# A minibinder for a Clostridium DUF4303 protein

Our target was a DUF4303 domain-containing protein from Clostridium, possibly just one domain of it. Its binding site combined aromatic and other nonpolar side chains with many acidic ones, spread over helices, strands and loops.

Target sequence: MSEELFKELKKELKLAIVKHYKEIEEMFRGKDFYGYALYTSDDVSSIVAVANTSDSIPVDVSDEMYIYYRYSPDEWSQWDDFEIFDTVNKIIEESYCLPNAEFSRVKSKILSSSLETMMELQREGLFGVKSDEKYLIIWVSDSDDSIMEISAKELNTSKVYEDYTEEFE

The starting design, a helical minibinder of 74 residues: MRFQSKNSQYFRLKRLAKKLFKKSTKKGNFEIFIAVEIIARILQKYASSNDGDFDSDVFDFLFELIAALIKLVK

In silico complex, binder last:
Amino acid sequence: MSEELFKELKKELKLAIVKHYKEIEEMFRGKDFYGYALYTSDDVSSIVAVANTSDSIPVDVSDEMYIYYRYSPDEWSQWDDFEIFDTVNKIIEESYCLPNAEFSRVKSKILSSSLETMMELQREGLFGVKSDEKYLIIWVSDSDDSIMEISAKELNTSKVYEDYTEEFE
Amino acid sequence: MRFQSKNSQYFRLKRLAKKLFKKSTKKGNFEIFIAVEIIARILQKYASSNDGDFDSDVFDFLFELIAALIKLVK
Repeated sequence: MSEELFKELKKELKLAIVKHYKEIEEMFRGKDFYGYALYTSDDVSSIVAVANTSDSIPVDVSDEMYIYYRYSPDEWSQWDDFEIFDTVNKIIEESYCLPNAEFSRVKSKILSSSLETMMELQREGLFGVKSDEKYLIIWVSDSDDSIMEISAKELNTSKVYEDYTEEFE
Repeated sequence: MRFQSKNSQYFRLKRLAKKLFKKSTKKGNFEIFIAVEIIARILQKYASSNDGDFDSDVFDFLFELIAALIKLVK
């Protein structure tokens, strides 16, 4: 597998997330922008990101469905036209076309590279300090991929991770 | 959007049904537990016969039904 291509993937994903996250922060100045997720399908043929604010949650905090809406990117309201991720997605396409590419190995490398990028950005302070009031995840819309639980654990506080596992695991 | 496929609707309902199942077994509510089994059967039937595709009215009904049942389990 070409290590240089996945180094390029991480570089471009970092640039895309920084640009996207900062645009959303400005758009939602004065609102509780709590949720940000990398979003993909089970074949991991492309990656985009989605976001949510507390006021976009369609039920009151006391509602039994509140945690479902809070932690389910599938239900979130802020969906981009995704052009910010076009360069990332070109590299993803190239990675599946490499000589000796095997689907499961390429998919695994894309997901691990994505998690590493999110963790790096978190250490650099893009997302702020981990808090019970913020939620970061890598989400797979149409399978129960383990990256969801792994990213929920690595990117969040113990409290948020516990809420995630109670809801989905 | 390319990621909100009909297949993702099945997983949204499946995740909700799992929430209901976990809650009903934790509380020992066997009437709701039976309802969960029926819902799971319906979901499996729709997934197999329609390649995971849901009529939007069927999806909305199942979503609201599961959500209502979740609120009934105390």

All the structures and binding outcomes here came from computational prediction, and none was measured in the laboratory. Each round modified the best design so far, which we will call the parent sequence.

## Round 1: Q4R

We begin in the binder's N-terminal loop, where Gln4 hydrogen-bonded to the backbone of target Asp74 and lay against Trp79. With Q4R, predicted affinity was essentially unchanged. Arginine kept those contacts and also reached the backbone of target Trp76, to no evident benefit. The substitution was dropped.

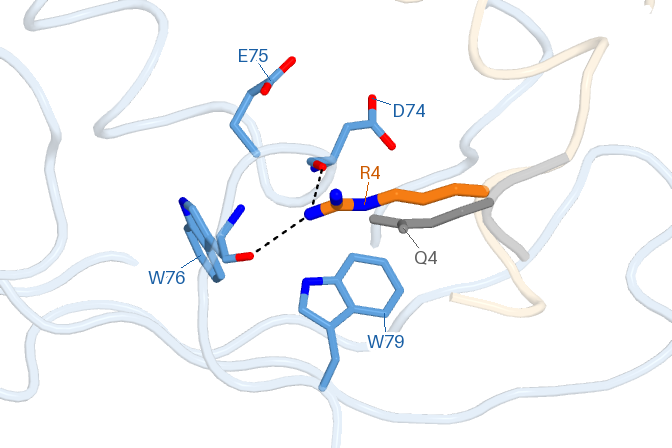
Q4R near target Asp74, Glu75, Trp76 and Trp79, with the old side chain gray, the new one orange and target residues blue. The close-ups each come from a single predicted structure, whose polar contacts are dashed; the description keeps to bonds found in a majority of the models.

## Round 2: S5P

Next door, binder Ser5 had no consistent contact with the target. S5P was predicted to strengthen binding, and it entered the parent sequence.

Proline settled against target Tyr39, Thr40, Ser46 and Val48, a patch that binder Phe3 largely gave up. Elsewhere in the loop, Gln4 met target Phe82, the Lys6 backbone bonded to target Ser141, and Asn7 bonded to target Tyr39. The ring probably supplied nonpolar surface while restraining the rearranged loop.

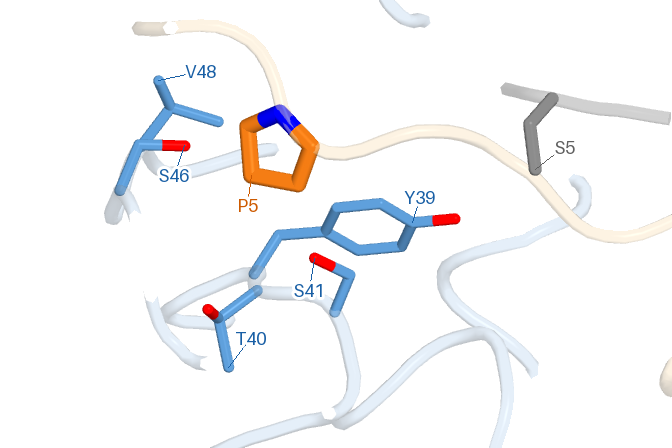
S5P, with the old binder overlaid on the new pose, beside target Tyr39, Thr40, Ser46 and Val48.

## Round 3: K71T

On the binder's third helix, Lys71 formed a salt bridge with target Asp63 and touched Glu64. Computed binding held steady under K71T, which was not kept. Threonine lost the bridge and only grazed Glu64, suggesting that this charge pair contributed little.

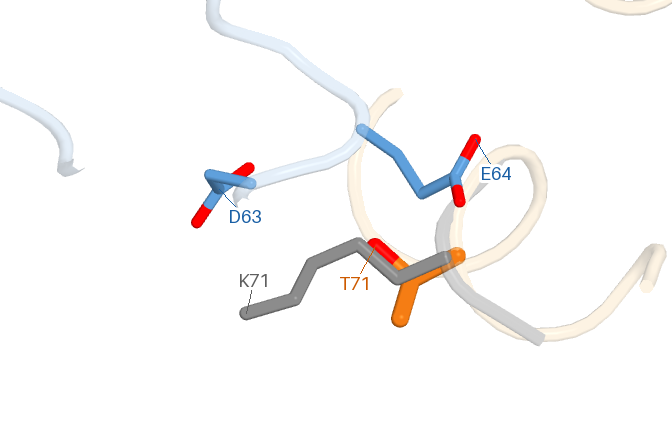
K71T beside target Asp63 and Glu64.

## Round 4: F63R

On the same helix, binder Phe63 rested against target Met65, Tyr68, Tyr69 and Glu75. Predicted affinity decreased with F63R, so phenylalanine stayed. Arginine made a salt bridge to Glu75 but gave up the methionine and tyrosines. A charge pair apparently could not replace that nonpolar packing.

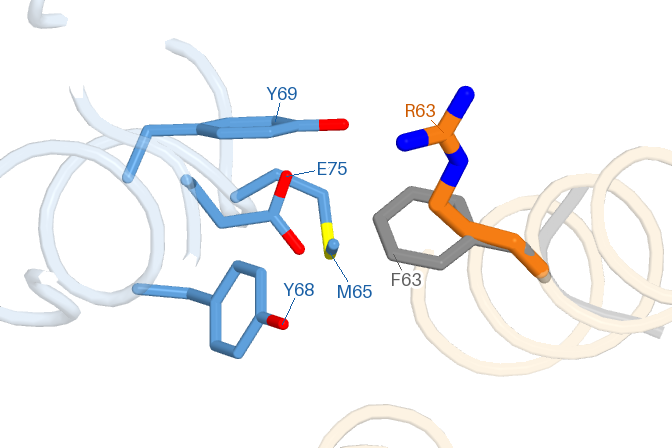
F63R among target Met65, Tyr68, Tyr69 and Glu75.

## Round 5: F63N

F63N replaced the same ring, on the same target patch, with a small neutral amide. It was expected to reduce affinity sharply and was discarded. Asparagine merely brushed target Tyr69, and binder Asn7 lost its bond to target Tyr39. Both replacements thus suggested a need for nonpolar bulk, with arginine's length and salt bridge perhaps softening its loss.

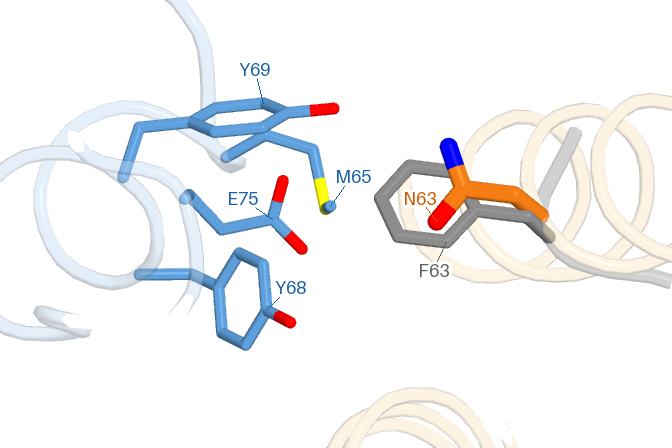
F63N among target Met65, Tyr68, Tyr69 and Glu75.

## Round 6: R15Y/K26R

R15Y/K26R altered the binder's first helix. Arg15 had formed salt bridges with target Asp74 and Asp144, leaned on Trp139, and hydrogen-bonded to the backbones of Val140, Ser141 and Ser143. Binder Lys26 had paired with target Glu166.

Computed binding went down steeply, and the pair was rejected. The complex could no longer be modelled reliably. Losing the Arg15 network seemed the likelier cause, though this round could not separate the substitutions.

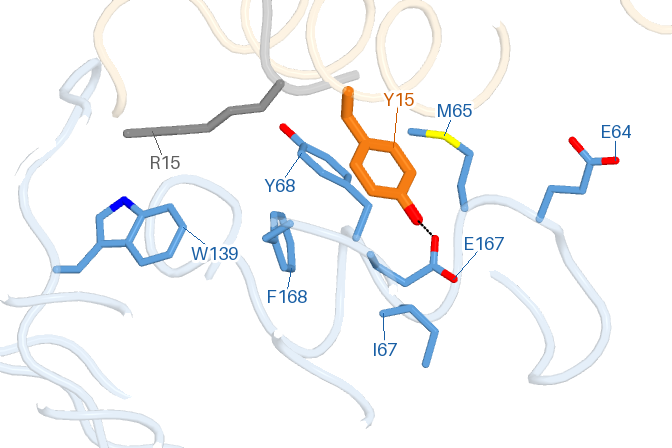
R15Y, drawn with target residues including Met65, Tyr68, Trp139 and Phe168.

## Round 7: N7P

Back in the binder's loop, Asn7 hydrogen-bonded to target Tyr39 and the backbone of Asp74. Predicted affinity increased with N7P, which was carried forward. Proline traded those bonds for packing against target Asp74 and Trp79. Proline rings often sit well against aromatic faces, and this one may also have stiffened the loop further.

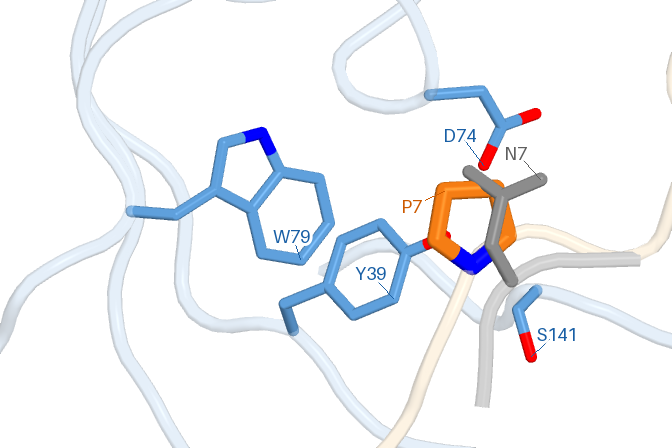
N7P near target Tyr39, Asp74, Trp79 and Ser141.

## Round 8: F3Y/R12Y

By now, binder Phe3 only skimmed target Ser46, while Arg12, on the first helix, lay against target Asp74 and paired with Glu75. F3Y/R12Y was predicted to weaken binding greatly and was set aside. No trustworthy bound arrangement emerged. Removing a positive charge beside acidic residues was a plausible cause, but neither substitution was tried alone.

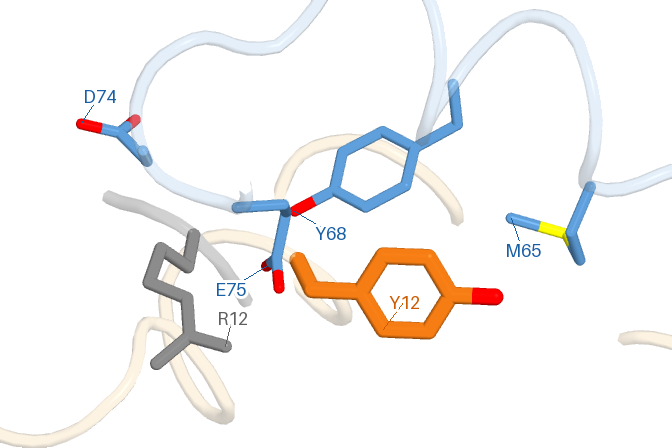
R12Y, drawn with target Met65, Tyr68, Asp74 and Glu75.

## Round 9: Q4Y/I32A

At this stage, binder Gln4 had only a glancing contact with target Ser46, and Ile32, on the second helix, had no stable contact. Q4Y/I32A was expected to enhance affinity, and both substitutions joined the parent sequence.

Tyr4 nestled against target Val48 and Phe82 and hydrogen-bonded to Asp86, a setting suited to an aromatic ring with a polar tip. Ala32 made no lasting contact. Tyrosine offered the more visible explanation, but the gain belonged to the pair.

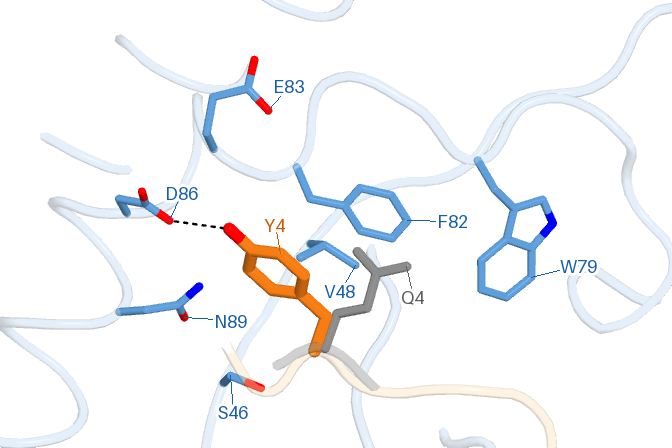
Q4Y near target residues including Val48, Trp79, Phe82 and Asp86.

## Round 10: F11G

On the first helix, binder Phe11 covered target Asp142 and Ser143. Computed binding went down with F11G, and the parent sequence stood. Glycine hardly reached target Ser141, binder Phe63 lost target Met65, and new contacts elsewhere did not compensate. The ring's surface was probably missed, and glycine may also have loosened the helix.

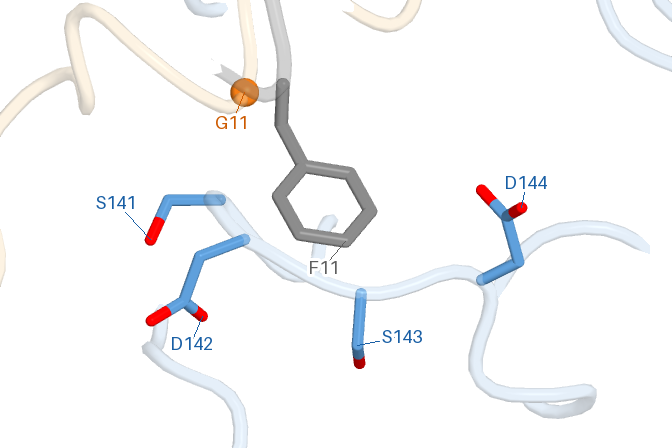
F11G beside target Ser141, Asp142, Ser143 and Asp144.

## Round 11: K19Q

Further along, binder Lys19 lay against target Glu167, formed a salt bridge with it, and bonded to the Glu64 backbone. K19Q was predicted to weaken binding and was not adopted. Glutamine retained only the packing on Glu167, and binder Tyr4 lost target Phe82. This acidic spot seemed to favor a positive charge.

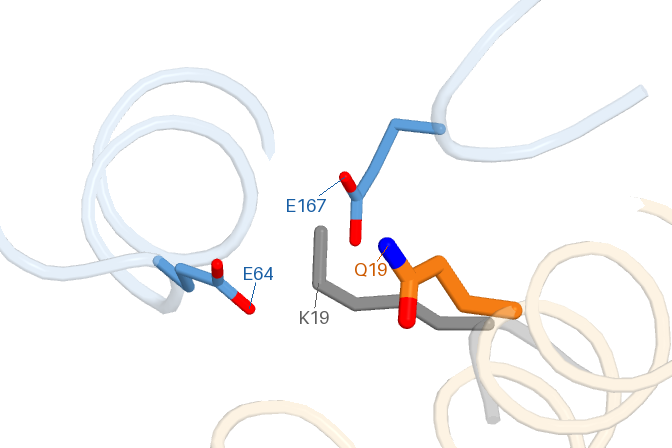
K19Q with target Glu64 and Glu167.

## Round 12: M1N/R2P

At the binder's tip, Met1 had no persistent contact, while Arg2 touched target Asp86 and formed a salt bridge with it. M1N/R2P left predicted affinity about level and was not retained. Neither new residue engaged the target consistently, so that bridge appeared dispensable.

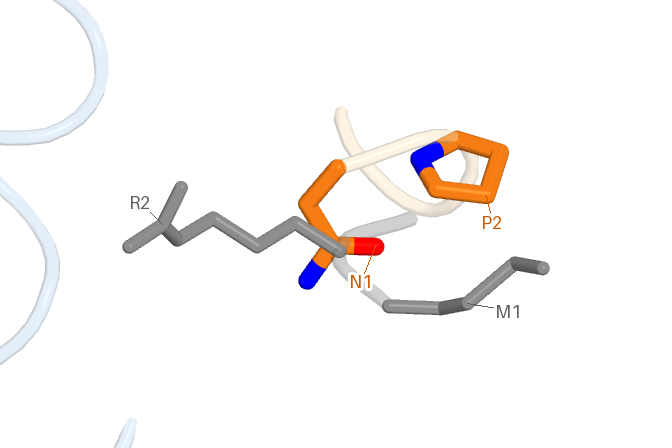
M1N/R2P, with the old binder overlaid on the new pose and no target residue near enough to draw.

## Round 13: A67I/K71R

On the third helix, binder Ala67 touched target Met65, and Lys71 paired with target Asp63. A67I/K71R made no appreciable difference to computed binding, so neither was kept. Both contacts survived. Binder Lys19 and Ile70 gained Met65 while Leu16 lost it, and some hydrogen bonds elsewhere disappeared, suggesting that contacts were simply redistributed.

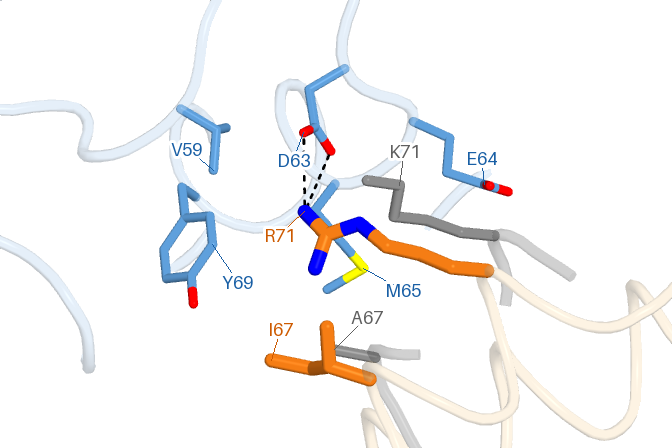
A67I/K71R near target Val59, Asp63, Glu64, Met65 and Tyr69.

## Round 14: R2P/K71R

R2P/K71R replaced the binder residues that bridged to target Asp86 and Asp63, respectively. Affinity was expected to stay much the same, and the parent sequence remained. Pro2 scarcely met Asp86, while Arg71 kept its bridge and added packing on target Met65. Again, the Arg2 bridge looked optional.

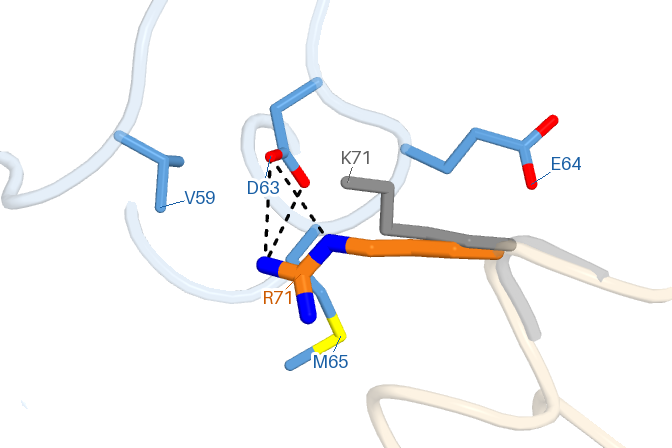
K71R from R2P/K71R, near target Asp63, Glu64 and Met65.

## Round 15: K71R

Here K71R stood alone, replacing the binder lysine paired with target Asp63. Predicted affinity barely moved, and lysine stayed. Arginine again held Asp63 and reached target Met65. Together with the threonine result, this suggested a tolerant position.

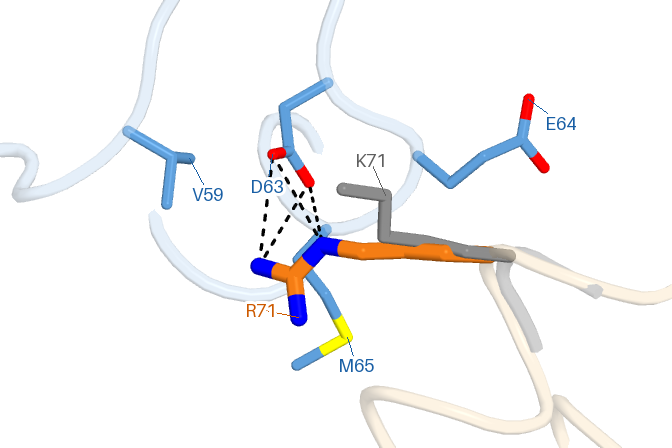
K71R alone, near target Val59, Asp63, Glu64 and Met65.

## Round 16: F11P/K71R

F11P/K71R replaced the binder's ring over target Asp142 and Ser143, along with its lysine facing Asp63. The combination was expected to reduce affinity and was dropped.

Arg71 behaved as before, and since it had been neutral alone, proline was the likely cause. Pro11 touched target Ser141 and Asp142, but binder Lys6, Ser8 and Lys14 lost contacts with that target loop. Like glycine, proline lacks an aromatic ring and can disturb a helix.

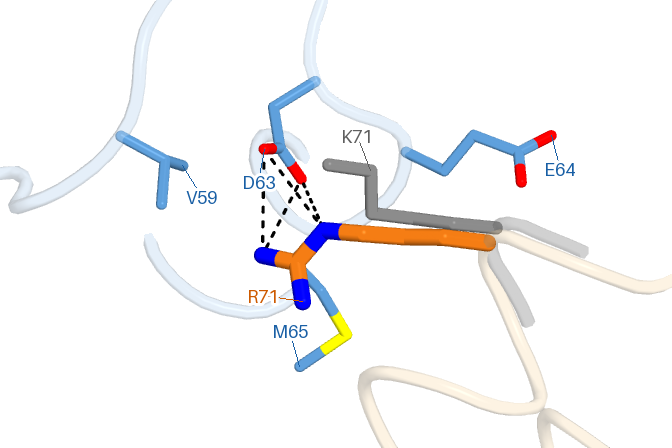
K71R from F11P/K71R, near target Asp63, Glu64 and Met65.

## Round 17: R15A

R15A truncated the binder arginine that linked target Asp74, Asp144, Trp139 and the nearby backbone. Computed binding went down drastically, and arginine stayed. The alanine variant yielded no dependable complex. This isolated position 15 and supported the earlier suspicion: neither alanine nor tyrosine can reproduce arginine's charge and spread of hydrogen bonds.

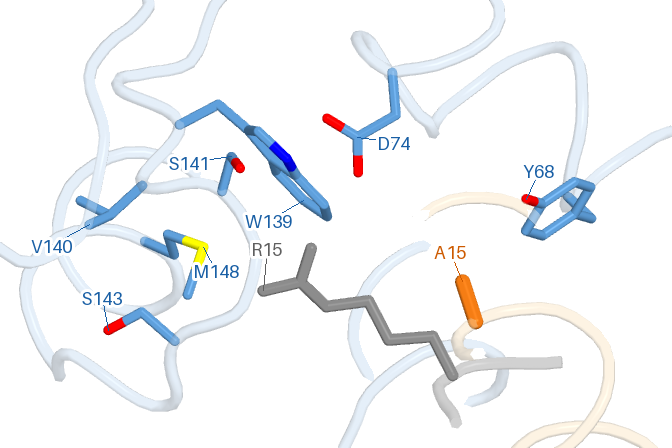
R15A, drawn with target residues including Asp74, Trp139, Val140, Ser141 and Ser143.

## What this target wants

The best design came from round 9 and carried Q4Y/S5P/N7P/I32A. It was predicted to bind far more strongly than the starting design, with a confidently modelled interface.

Final sequence: MRFYPKPSQYFRLKRLAKKLFKKSTKKGNFEAFIAVEIIARILQKYASSNDGDFDSDVFDFLFELIAALIKLVK

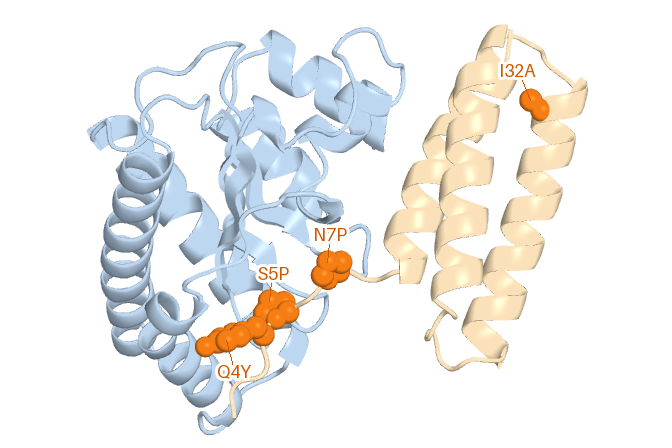
The final complex, with the target pale blue, the binder pale orange and side chains changed from the start as orange spheres.

The predictions favored a binder anchored by Arg15, between target Asp74 and the loop around Ser141. They also favored a positive charge at binder position 19, facing target Glu167, and large aromatic side chains at 11, over the target's Asp142 loop, and at 63, on target Met65, Tyr68 and Tyr69. Arg12 looked worth keeping, although it was never changed alone.

In the binder's N-terminal loop, the predictions favored prolines at 5 and 7, against the target's Tyr39 patch and Trp79 respectively. Tyrosine at 4 suited target Val48, Phe82 and Asp86, with the caveat that it arrived together with Ala32.

Binder positions 1, 2, 67 and 71 tolerated the substitutions tried, so not every salt bridge to this acidic surface appeared to matter. The predictions argued against replacing Arg15, neutralizing Lys19, making position 63 polar, or putting glycine or proline at position 11.